A tryptophan on a helix of the target lies in the middle of this binding site, and both helices of the starting 63-residue minibinder lean against it. The target is a putative amidase domain-containing protein from Bacillota, possibly just one domain of it.

Target sequence: MRFLNEYDRESAVDYARTWALYRNPKYKDYDPWGGDCTNYISQCIHAGDIPFDHEGKDIMHQWYWYSDFSRTPTWTSADAFGRYVLNNNKYKTENYGIYAVLADYDELEKGDLVQLIYQGSAYHTMIISEVILDDRNYLLDYLICQHTDDLIDFPLSEKEGERRYIKILGYYK

Starting binder: MEDPEFEKAMERFKKAFEEFKKRFAEILEKIAKNGLEDPEDIEELLFLLEMGQFYLDNKGRPA

The two are predicted to dock like this:
Amino acid sequence: MRFLNEYDRESAVDYARTWALYRNPKYKDYDPWGGDCTNYISQCIHAGDIPFDHEGKDIMHQWYWYSDFSRTPTWTSADAFGRYVLNNNKYKTENYGIYAVLADYDELEKGDLVQLIYQGSAYHTMIISEVILDDRNYLLDYLICQHTDDLIDFPLSEKEGERRYIKILGYYK
Amino acid sequence: MEDPEFEKAMERFKKAFEEFKKRFAEILEKIAKNGLEDPEDIEELLFLLEMGQFYLDNKGRPA
């Protein structure tokens, strides 16, 4: 029986806030080349105690970044990343890496993700840094962190466009 | 415009891709003239090949 390992949401969000306005020199900065958003979010998730995934059948089913020469499209591309994390539900014996599901807007927690969609494909990825509730514990908004443009604790309600929501449930190894 | 967030991301991508094309053309011309022996030229070519793969991974869309 395979065990679903925990995603450390606090550590992921701590990383997100630490690097929202900076670039971690351990990784490449893709801003000069069109955008760093998914690379940054992959770093946040990895900081949430989710290891690299070399076990998938090919680079579209793996997830890692050692260098620009040794990385997967799923680490740096919003569309590839989204397909990777949502495809983990096929068979238990073939499930490795991040386990995530599409969610409704009101089901998100710190460390969960939002992707912006254009013509059916994701092009931008953000991480939830805070859940904003009213006095009666009803959801008012979320705050997000992102790169390109760099935003820290920014209201999700002020982002425009079609989007989808991704809840990270953990990971398999 | 249809989607301001996407338009902004796409403009950023197009600007970066134009610079990439310019640098790629320049290094190829330099290599054609001088051969592939200068370590700085080798590093530039390797960098541009990495960035080419990044653009292919994104299929002409923002990352």

That tryptophan is target Trp33. The binder's first helix also reaches target Tyr123, Asp149 and Lys159, while its second runs past target Asp68, Phe69 and Arg71. All structures and binding outcomes here are computed, and none is measured. Each mutant carries substitutions in the binder and is compared with the baseline, the best design so far.

## Mutant 1: p.Glu50Asn

Binder Glu50, on the second helix, rests against target Asp68 and Phe69, bringing two negative charges close together. With p.Glu50Asn, the design is a better predicted binder and becomes the baseline. Asn50 hydrogen-bonds to target Asp68 and Arg71 and touches Trp33. The likely gain is that a neutral amide, which both donates and accepts hydrogen bonds, replaces a repelled carboxylate.

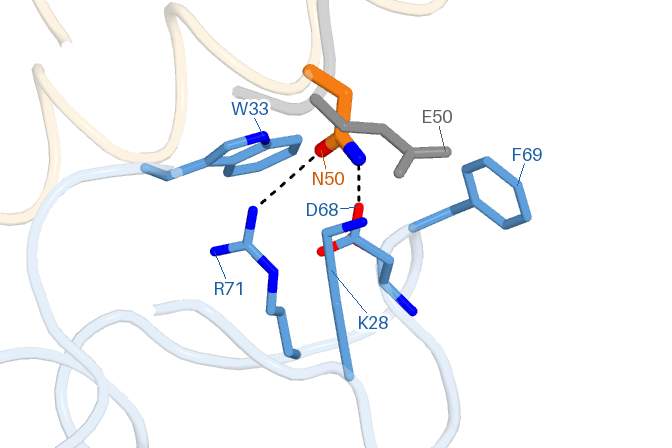
Binder p.Glu50Asn, with the old side chain in gray, the new one in orange, and target Lys28, Trp33, Asp68, Phe69 and Arg71 in blue. Only one of the repeated predictions is pictured each time, with dashes for its possible hydrogen bonds; a bond that most other predictions lack is treated as absent in the text.

## Mutant 2: p.Glu2Val and p.Met51Tyr

Binder Glu2 has no regular partner on the target, whereas Met51 lies against target Trp33. Together, p.Glu2Val and p.Met51Tyr give a comparable predicted binder, so the baseline stays. Val2 remains unengaged and Tyr51 keeps the tryptophan contact, but binder Tyr55 loses its hold on that residue, and binder Asp57 loses a salt bridge to target Arg71. An aromatic ring seems tolerable at position 51, perhaps at its neighbours' expense.

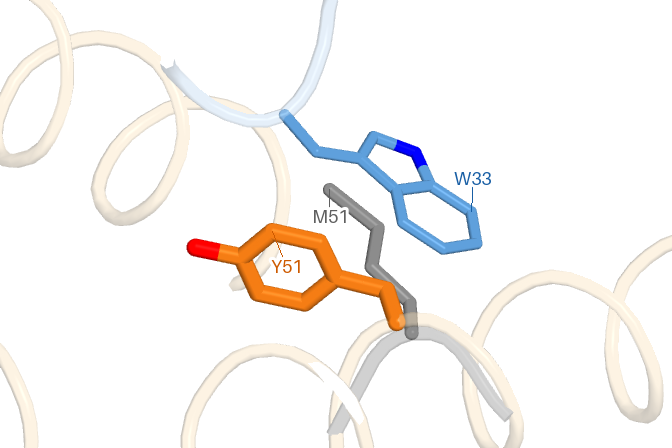
Binder p.Met51Tyr beside target Trp33.

## Mutant 3: p.Asp3Thr, p.Asn50Tyr and p.Ala63Thr

Binder Asp3 touches target Tyr118, Asn50 hydrogen-bonds to target Asp68 and Arg71, and Ala63 bonds through its backbone to target Thr38 and Ala78. Substituting all three makes a poorer predicted binder. Thr3 shifts to target Glu160, Thr63 bonds to the backbone of target Thr76 and Ala78, and Tyr50 simply leans on target Phe69. Losing the asparagine's hydrogen bonds is a plausible cause, though the three effects cannot be separated.

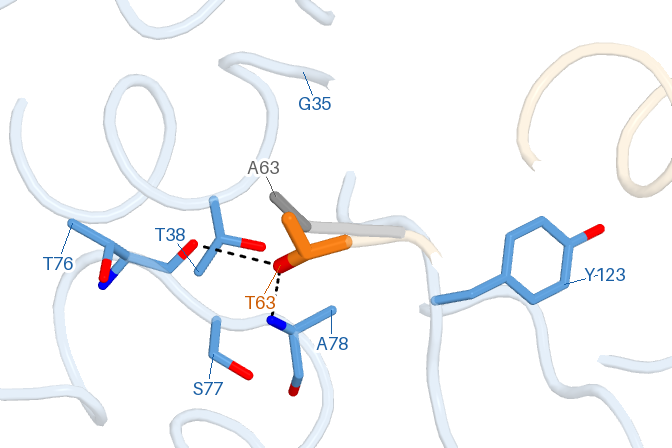
Binder p.Ala63Thr among target Thr38, Thr76, Ser77 and Ala78.

## Mutant 4: p.Glu2Gly and p.Glu5Lys

Binder Glu2 makes no lasting contact, but Glu5, on the first helix, lies against target Leu116 and Tyr123 and forms a salt bridge with Lys159. The double mutant is a poorer predicted binder and is dropped. Gly2 finds no partner, while Lys5 loses the packing and puts a positive charge near target Lys159. Charge reversal is the likelier explanation.

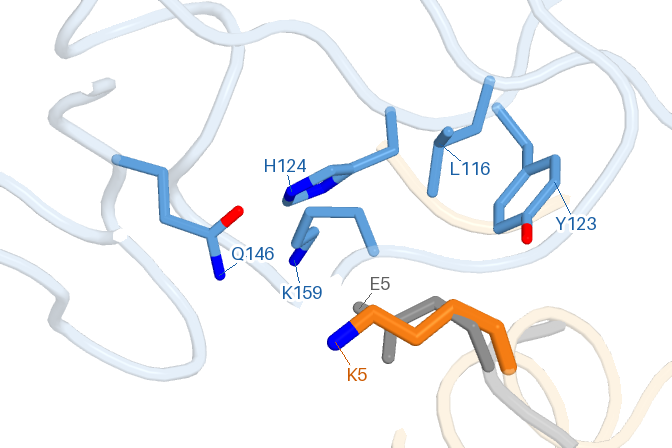
Binder p.Glu5Lys with target Leu116, Tyr123 and Lys159.

## Mutant 5: p.Phe20Trp and p.Phe47His

In the baseline, binder Phe20 on the first helix has no steady contact, and Phe47 on the second touches target Trp33. A better predicted binder results, and both substitutions are carried forward. The larger Trp20 reaches target Trp33, while His47 keeps that contact and adds a hydrogen bond to target Lys28. Binder Leu48 and Met51 gain contacts with target Trp33 and Tyr30, respectively, although binder Asn50 lets go of target Trp33 and Arg71. Fuller enclosure of the tryptophan may explain the gain, but neither substitution is tested alone.

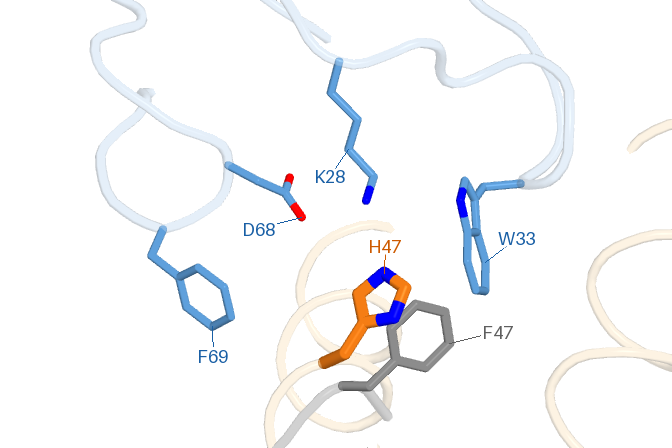
Binder p.Phe47His with target Lys28, Trp33, Asp68 and Phe69.

## Mutant 6: p.Lys30Glu, p.His47Glu and p.Ala63Ile

Binder Lys30 has no regular partner, His47 engages target Lys28 and Trp33, and the backbone of Ala63 bonds to target Thr38 and Ala78. This mutant is a better predicted binder, so all three substitutions enter the baseline.

Glu47 forms a salt bridge with target Lys28 and stays on Trp33, though it sits near the negative Asp68. Glu30 is unengaged, and Ile63 only grazes the target around Gly35 and Thr76. Binder Leu46 picks up target Phe69, and binder Phe54 moves from target Tyr30 and Trp33 to Arg71 and Pro73. The salt bridge is a tempting explanation, but the repacking or either accompanying substitution could be responsible.

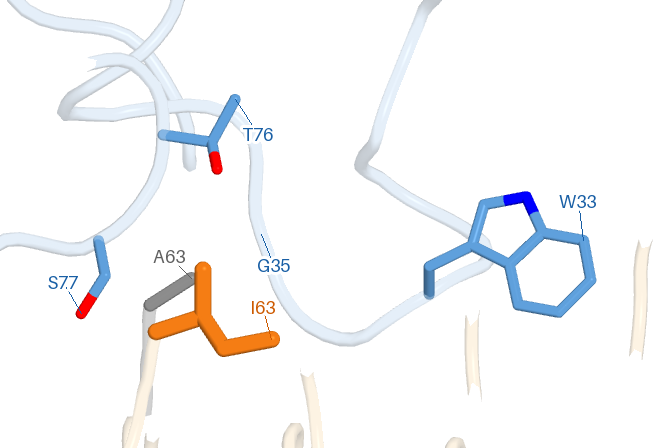
Binder p.Ala63Ile near target Trp33, Gly35, Thr76 and Ser77.

## Mutant 7: p.Met51Glu

Binder Met51 now lies against two aromatic rings, target Tyr30 and Trp33. On its own, p.Met51Glu produces a much poorer predicted binder. Glu51 touches and hydrogen-bonds to target Trp33 but leaves Tyr30, and binder Glu47 loses both its salt bridge and its tryptophan contact. Burying a carboxylate among rings probably costs more than one hydrogen bond repays, and the two binder glutamates, a helical turn apart, may repel each other.

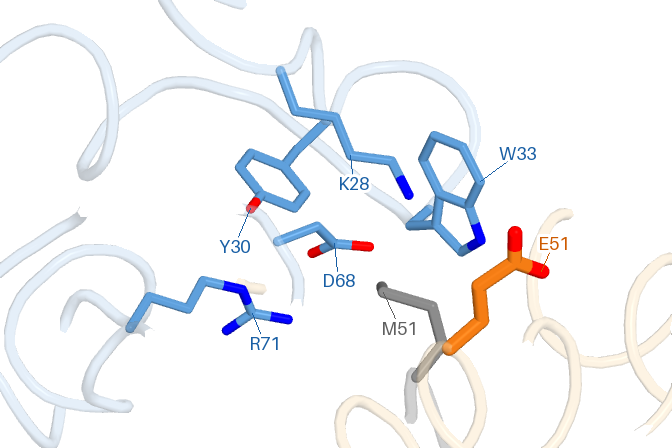
Binder p.Met51Glu among target Lys28, Tyr30 and Trp33.

## Mutant 8: p.Ala16Tyr

The methyl group of binder Ala16, on the first helix, meets target Trp33. With tyrosine in its place, the design is a far poorer predicted binder. Tyr16 touches target Pro32, Trp33 and Gly34, yet the second helix loses contacts with target Phe69 and Pro73. The ring may be too large for this close approach and may shift the whole binder.

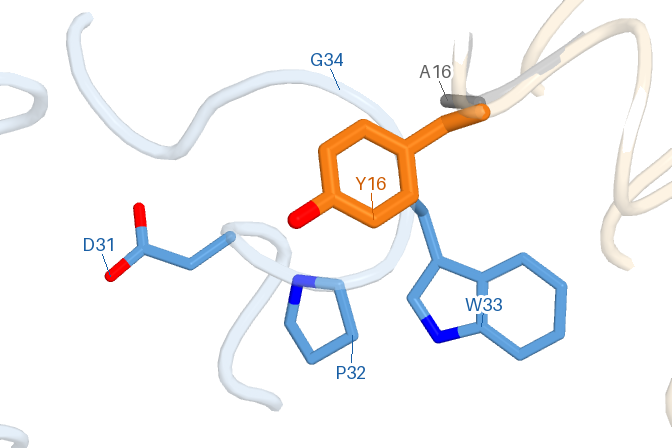
Binder p.Ala16Tyr beside target Asp31, Pro32, Trp33 and Gly34.

## Mutant 9: p.Ala16Gly

The baseline still has Ala16 against target Trp33, and p.Ala16Gly removes its methyl group. The result is a much poorer predicted binder. Gly16 hardly reaches target Pro32, Trp33 and Gly34, and binder Arg12 slips off that glycine. The substitution probably leaves a gap and also destabilizes the helix. Taken with the tyrosine result, this suggests a space that suits alanine closely.

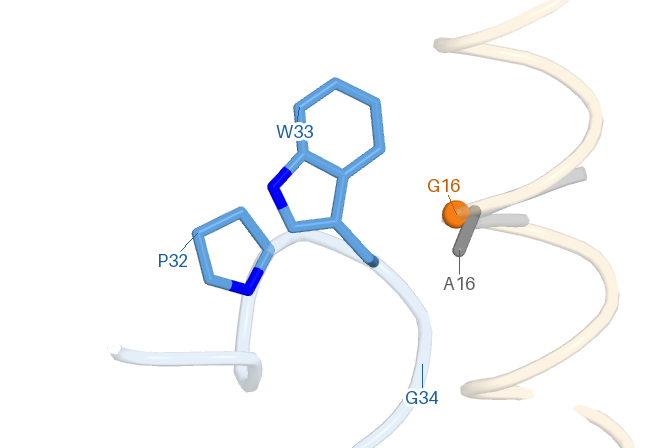
Binder p.Ala16Gly beside target Pro32, Trp33 and Gly34.

## Mutant 10: p.Phe13Lys, p.Asn50Ala and p.Arg61Met

Binder Phe13 brushes target Gly34, Asn50 hydrogen-bonds to the side chain and backbone of target Asp68, and Arg61 forms a salt bridge with target Asp79. The combination is a poorer predicted binder. Lys13 remains marginal, Ala50 touches target Phe69 and bonds through its backbone to Arg71, and Met61 settles on target Ser121 and Tyr123. Both target aspartates lose these polar partners, and either loss could contribute.

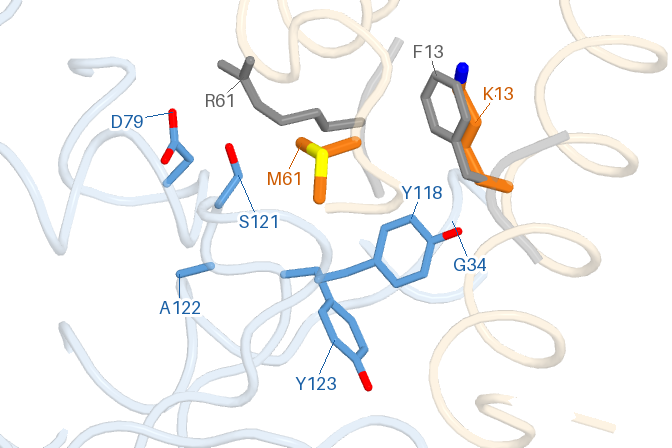
Binder p.Arg61Met and p.Phe13Lys with target Gly34, Asp79, Ser121 and Tyr123.

## Mutant 11: p.Glu47Tyr and p.Asn50Lys

Binder Glu47 pairs with target Lys28 beside Trp33, and binder Asn50 bonds to target Asp68. Replacing both yields a far poorer predicted binder. Tyr47 hydrogen-bonds to target Lys28 and Trp33, while Lys50 keeps only target Phe69, forming no salt bridge with Asp68. Binder Leu48 and Met51 lose target Trp33 and Tyr30, respectively. The missing asparagine bonds, crowding by the tyrosine, or both may be responsible.

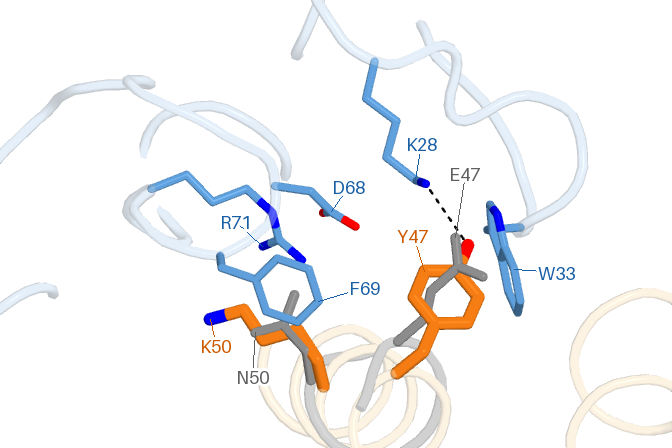
Binder p.Glu47Tyr and p.Asn50Lys with target Lys28, Trp33, Asp68 and Phe69.

## Mutant 12: p.Leu48Gln

Binder Leu48 offers target Trp33 a nonpolar surface, which p.Leu48Gln exchanges for a polar amide. This mutant is a much poorer predicted binder. Its placement on the target is too uncertain for contacts to explain the result. One possibility is that leucine supports both the interface and the packing between the binder's helices.

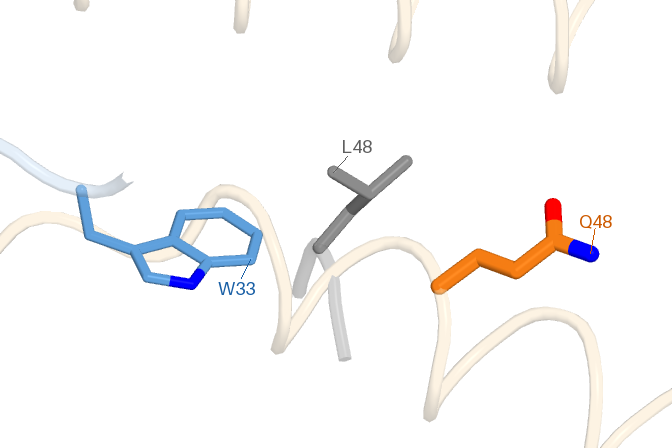
Binder p.Leu48Gln, overlaid on the baseline's pose, beside target Trp33.

## Mutant 13: p.Glu5Tyr, p.Met51Ile and p.Ile63Leu

Binder Glu5 pairs with target Lys159, Met51 spans target Tyr30 and Trp33, and Ile63 makes only glancing contacts. The three substitutions add up to a poorer predicted binder. Tyr5 lies against target Leu116, Tyr123, Lys159 and Glu160 but cannot form the salt bridge. Ile51 retains only target Trp33, and Leu63 stays peripheral. The lost charge pair and the shorter reach of isoleucine are both reasonable suspects.

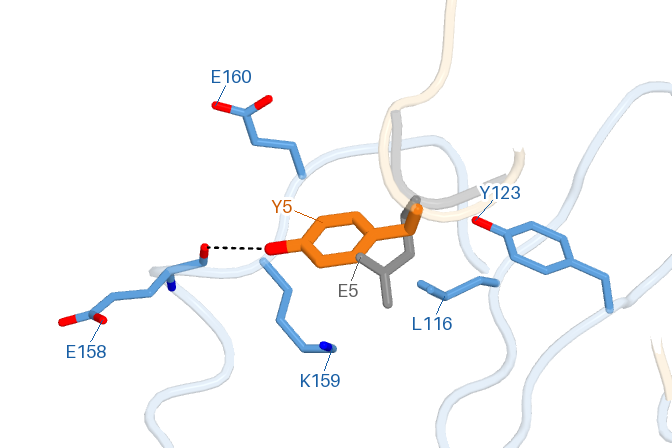
Binder p.Glu5Tyr with target Leu116, Tyr123, Lys159 and Glu160.

## Mutant 14: p.Glu5Arg, p.Lys8Arg and p.Phe54Ile

Binder Glu5 and Lys8 form salt bridges with target Lys159 and Asp149, respectively, while binder Phe54 covers target Arg71 and Pro73. What emerges is a far poorer predicted binder. Arg5 touches target Glu160 but faces the like charge of Lys159, binder Arg8 has no stable partner, and Ile54 meets target Tyr30 and Arg71. Breaking the first helix's salt bridges probably matters, although removing the aromatic ring may contribute.

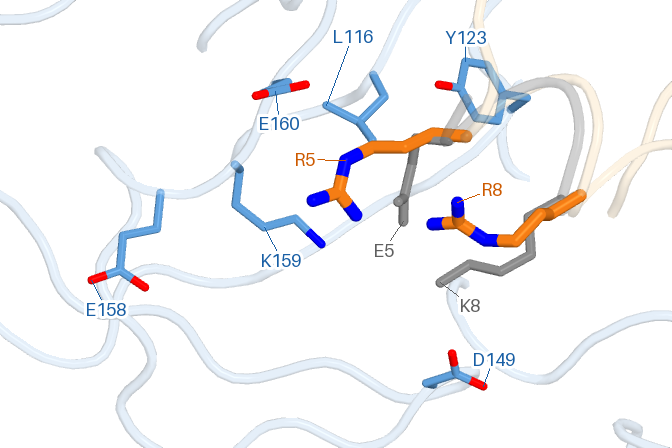
Binder p.Glu5Arg and p.Lys8Arg with target Asp149, Lys159 and Glu160.

## Mutant 15: p.Glu47Leu

Binder Glu47 rests on target Trp33, attracted by Lys28 and close to the like-charged Asp68. With p.Glu47Leu, the design is about as good a predicted binder, and the baseline keeps glutamate. Leu47 preserves the tryptophan contact without either charge interaction. The salt bridge therefore appears dispensable, perhaps because the nearby repulsion offsets it.

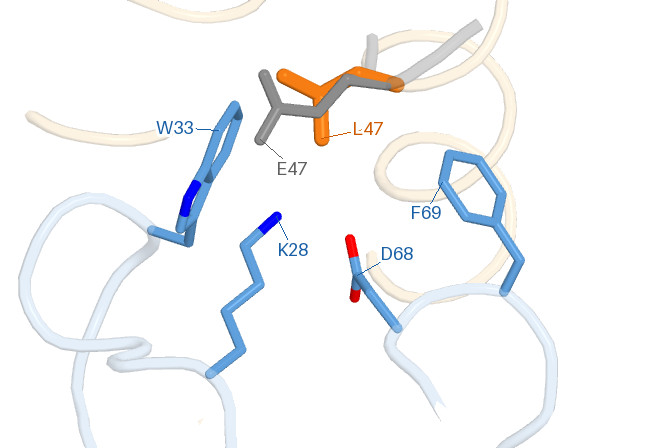
Binder p.Glu47Leu with target Lys28, Trp33, Asp68 and Phe69.

## Mutant 16: p.Phe6Val

Binder Phe6 nestles against target Tyr118 and Tyr123, and its backbone hydrogen-bonds to the latter. Valine here makes a much poorer predicted binder. Val6 still touches both tyrosines, but the hydrogen bond disappears, and binder Met10 replaces Asp3 against target Tyr118. A small branched side chain probably cannot match the ring's broad packing, and valine is also less suited to a helix.

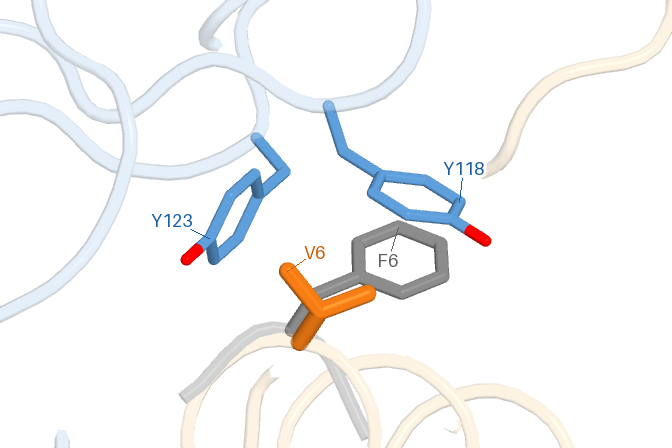
Binder p.Phe6Val beside target Tyr118 and Tyr123.

## What the target wants

The best design overall is mutant 6, a far better predicted binder than the start, with a confidently modelled interface. Relative to the start it carries p.Phe20Trp, p.Lys30Glu, p.Phe47Glu, p.Glu50Asn and p.Ala63Ile.

Final binder: MEDPEFEKAMERFKKAFEEWKKRFAEILEEIAKNGLEDPEDIEELLELLNMGQFYLDNKGRPI

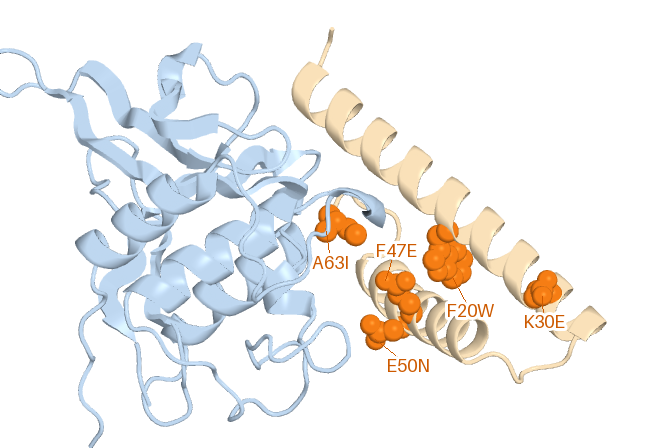
The final complex, with the target in pale blue, the binder in pale orange, and side chains that differ from the start as orange spheres.

The predictions favor a snug, largely nonpolar enclosure of target Trp33. In the binder, that means a small alanine at 16, leucine at 48, and an uncharged side chain such as methionine at 51. Position 47 is more permissive, accepting glutamate or leucine. Farther along the site, the aromatic ring of binder Phe6 is favored against target Tyr118 and Tyr123.

Around these patches, the predictions favor matched polar partners. The clearest is a neutral amide at binder position 50, facing target Asp68. An acid at binder position 5, facing target Lys159, is also supported, though only by mutants with several substitutions. Evidence for the salt bridges of binder Lys8 and Arg61 is thinner.

For predicted binding, the binder features to avoid are glycine or a bulky ring at 16, valine at 6, a polar amide at 48, a negative charge at 50 or 51, and probably a positive charge at 5.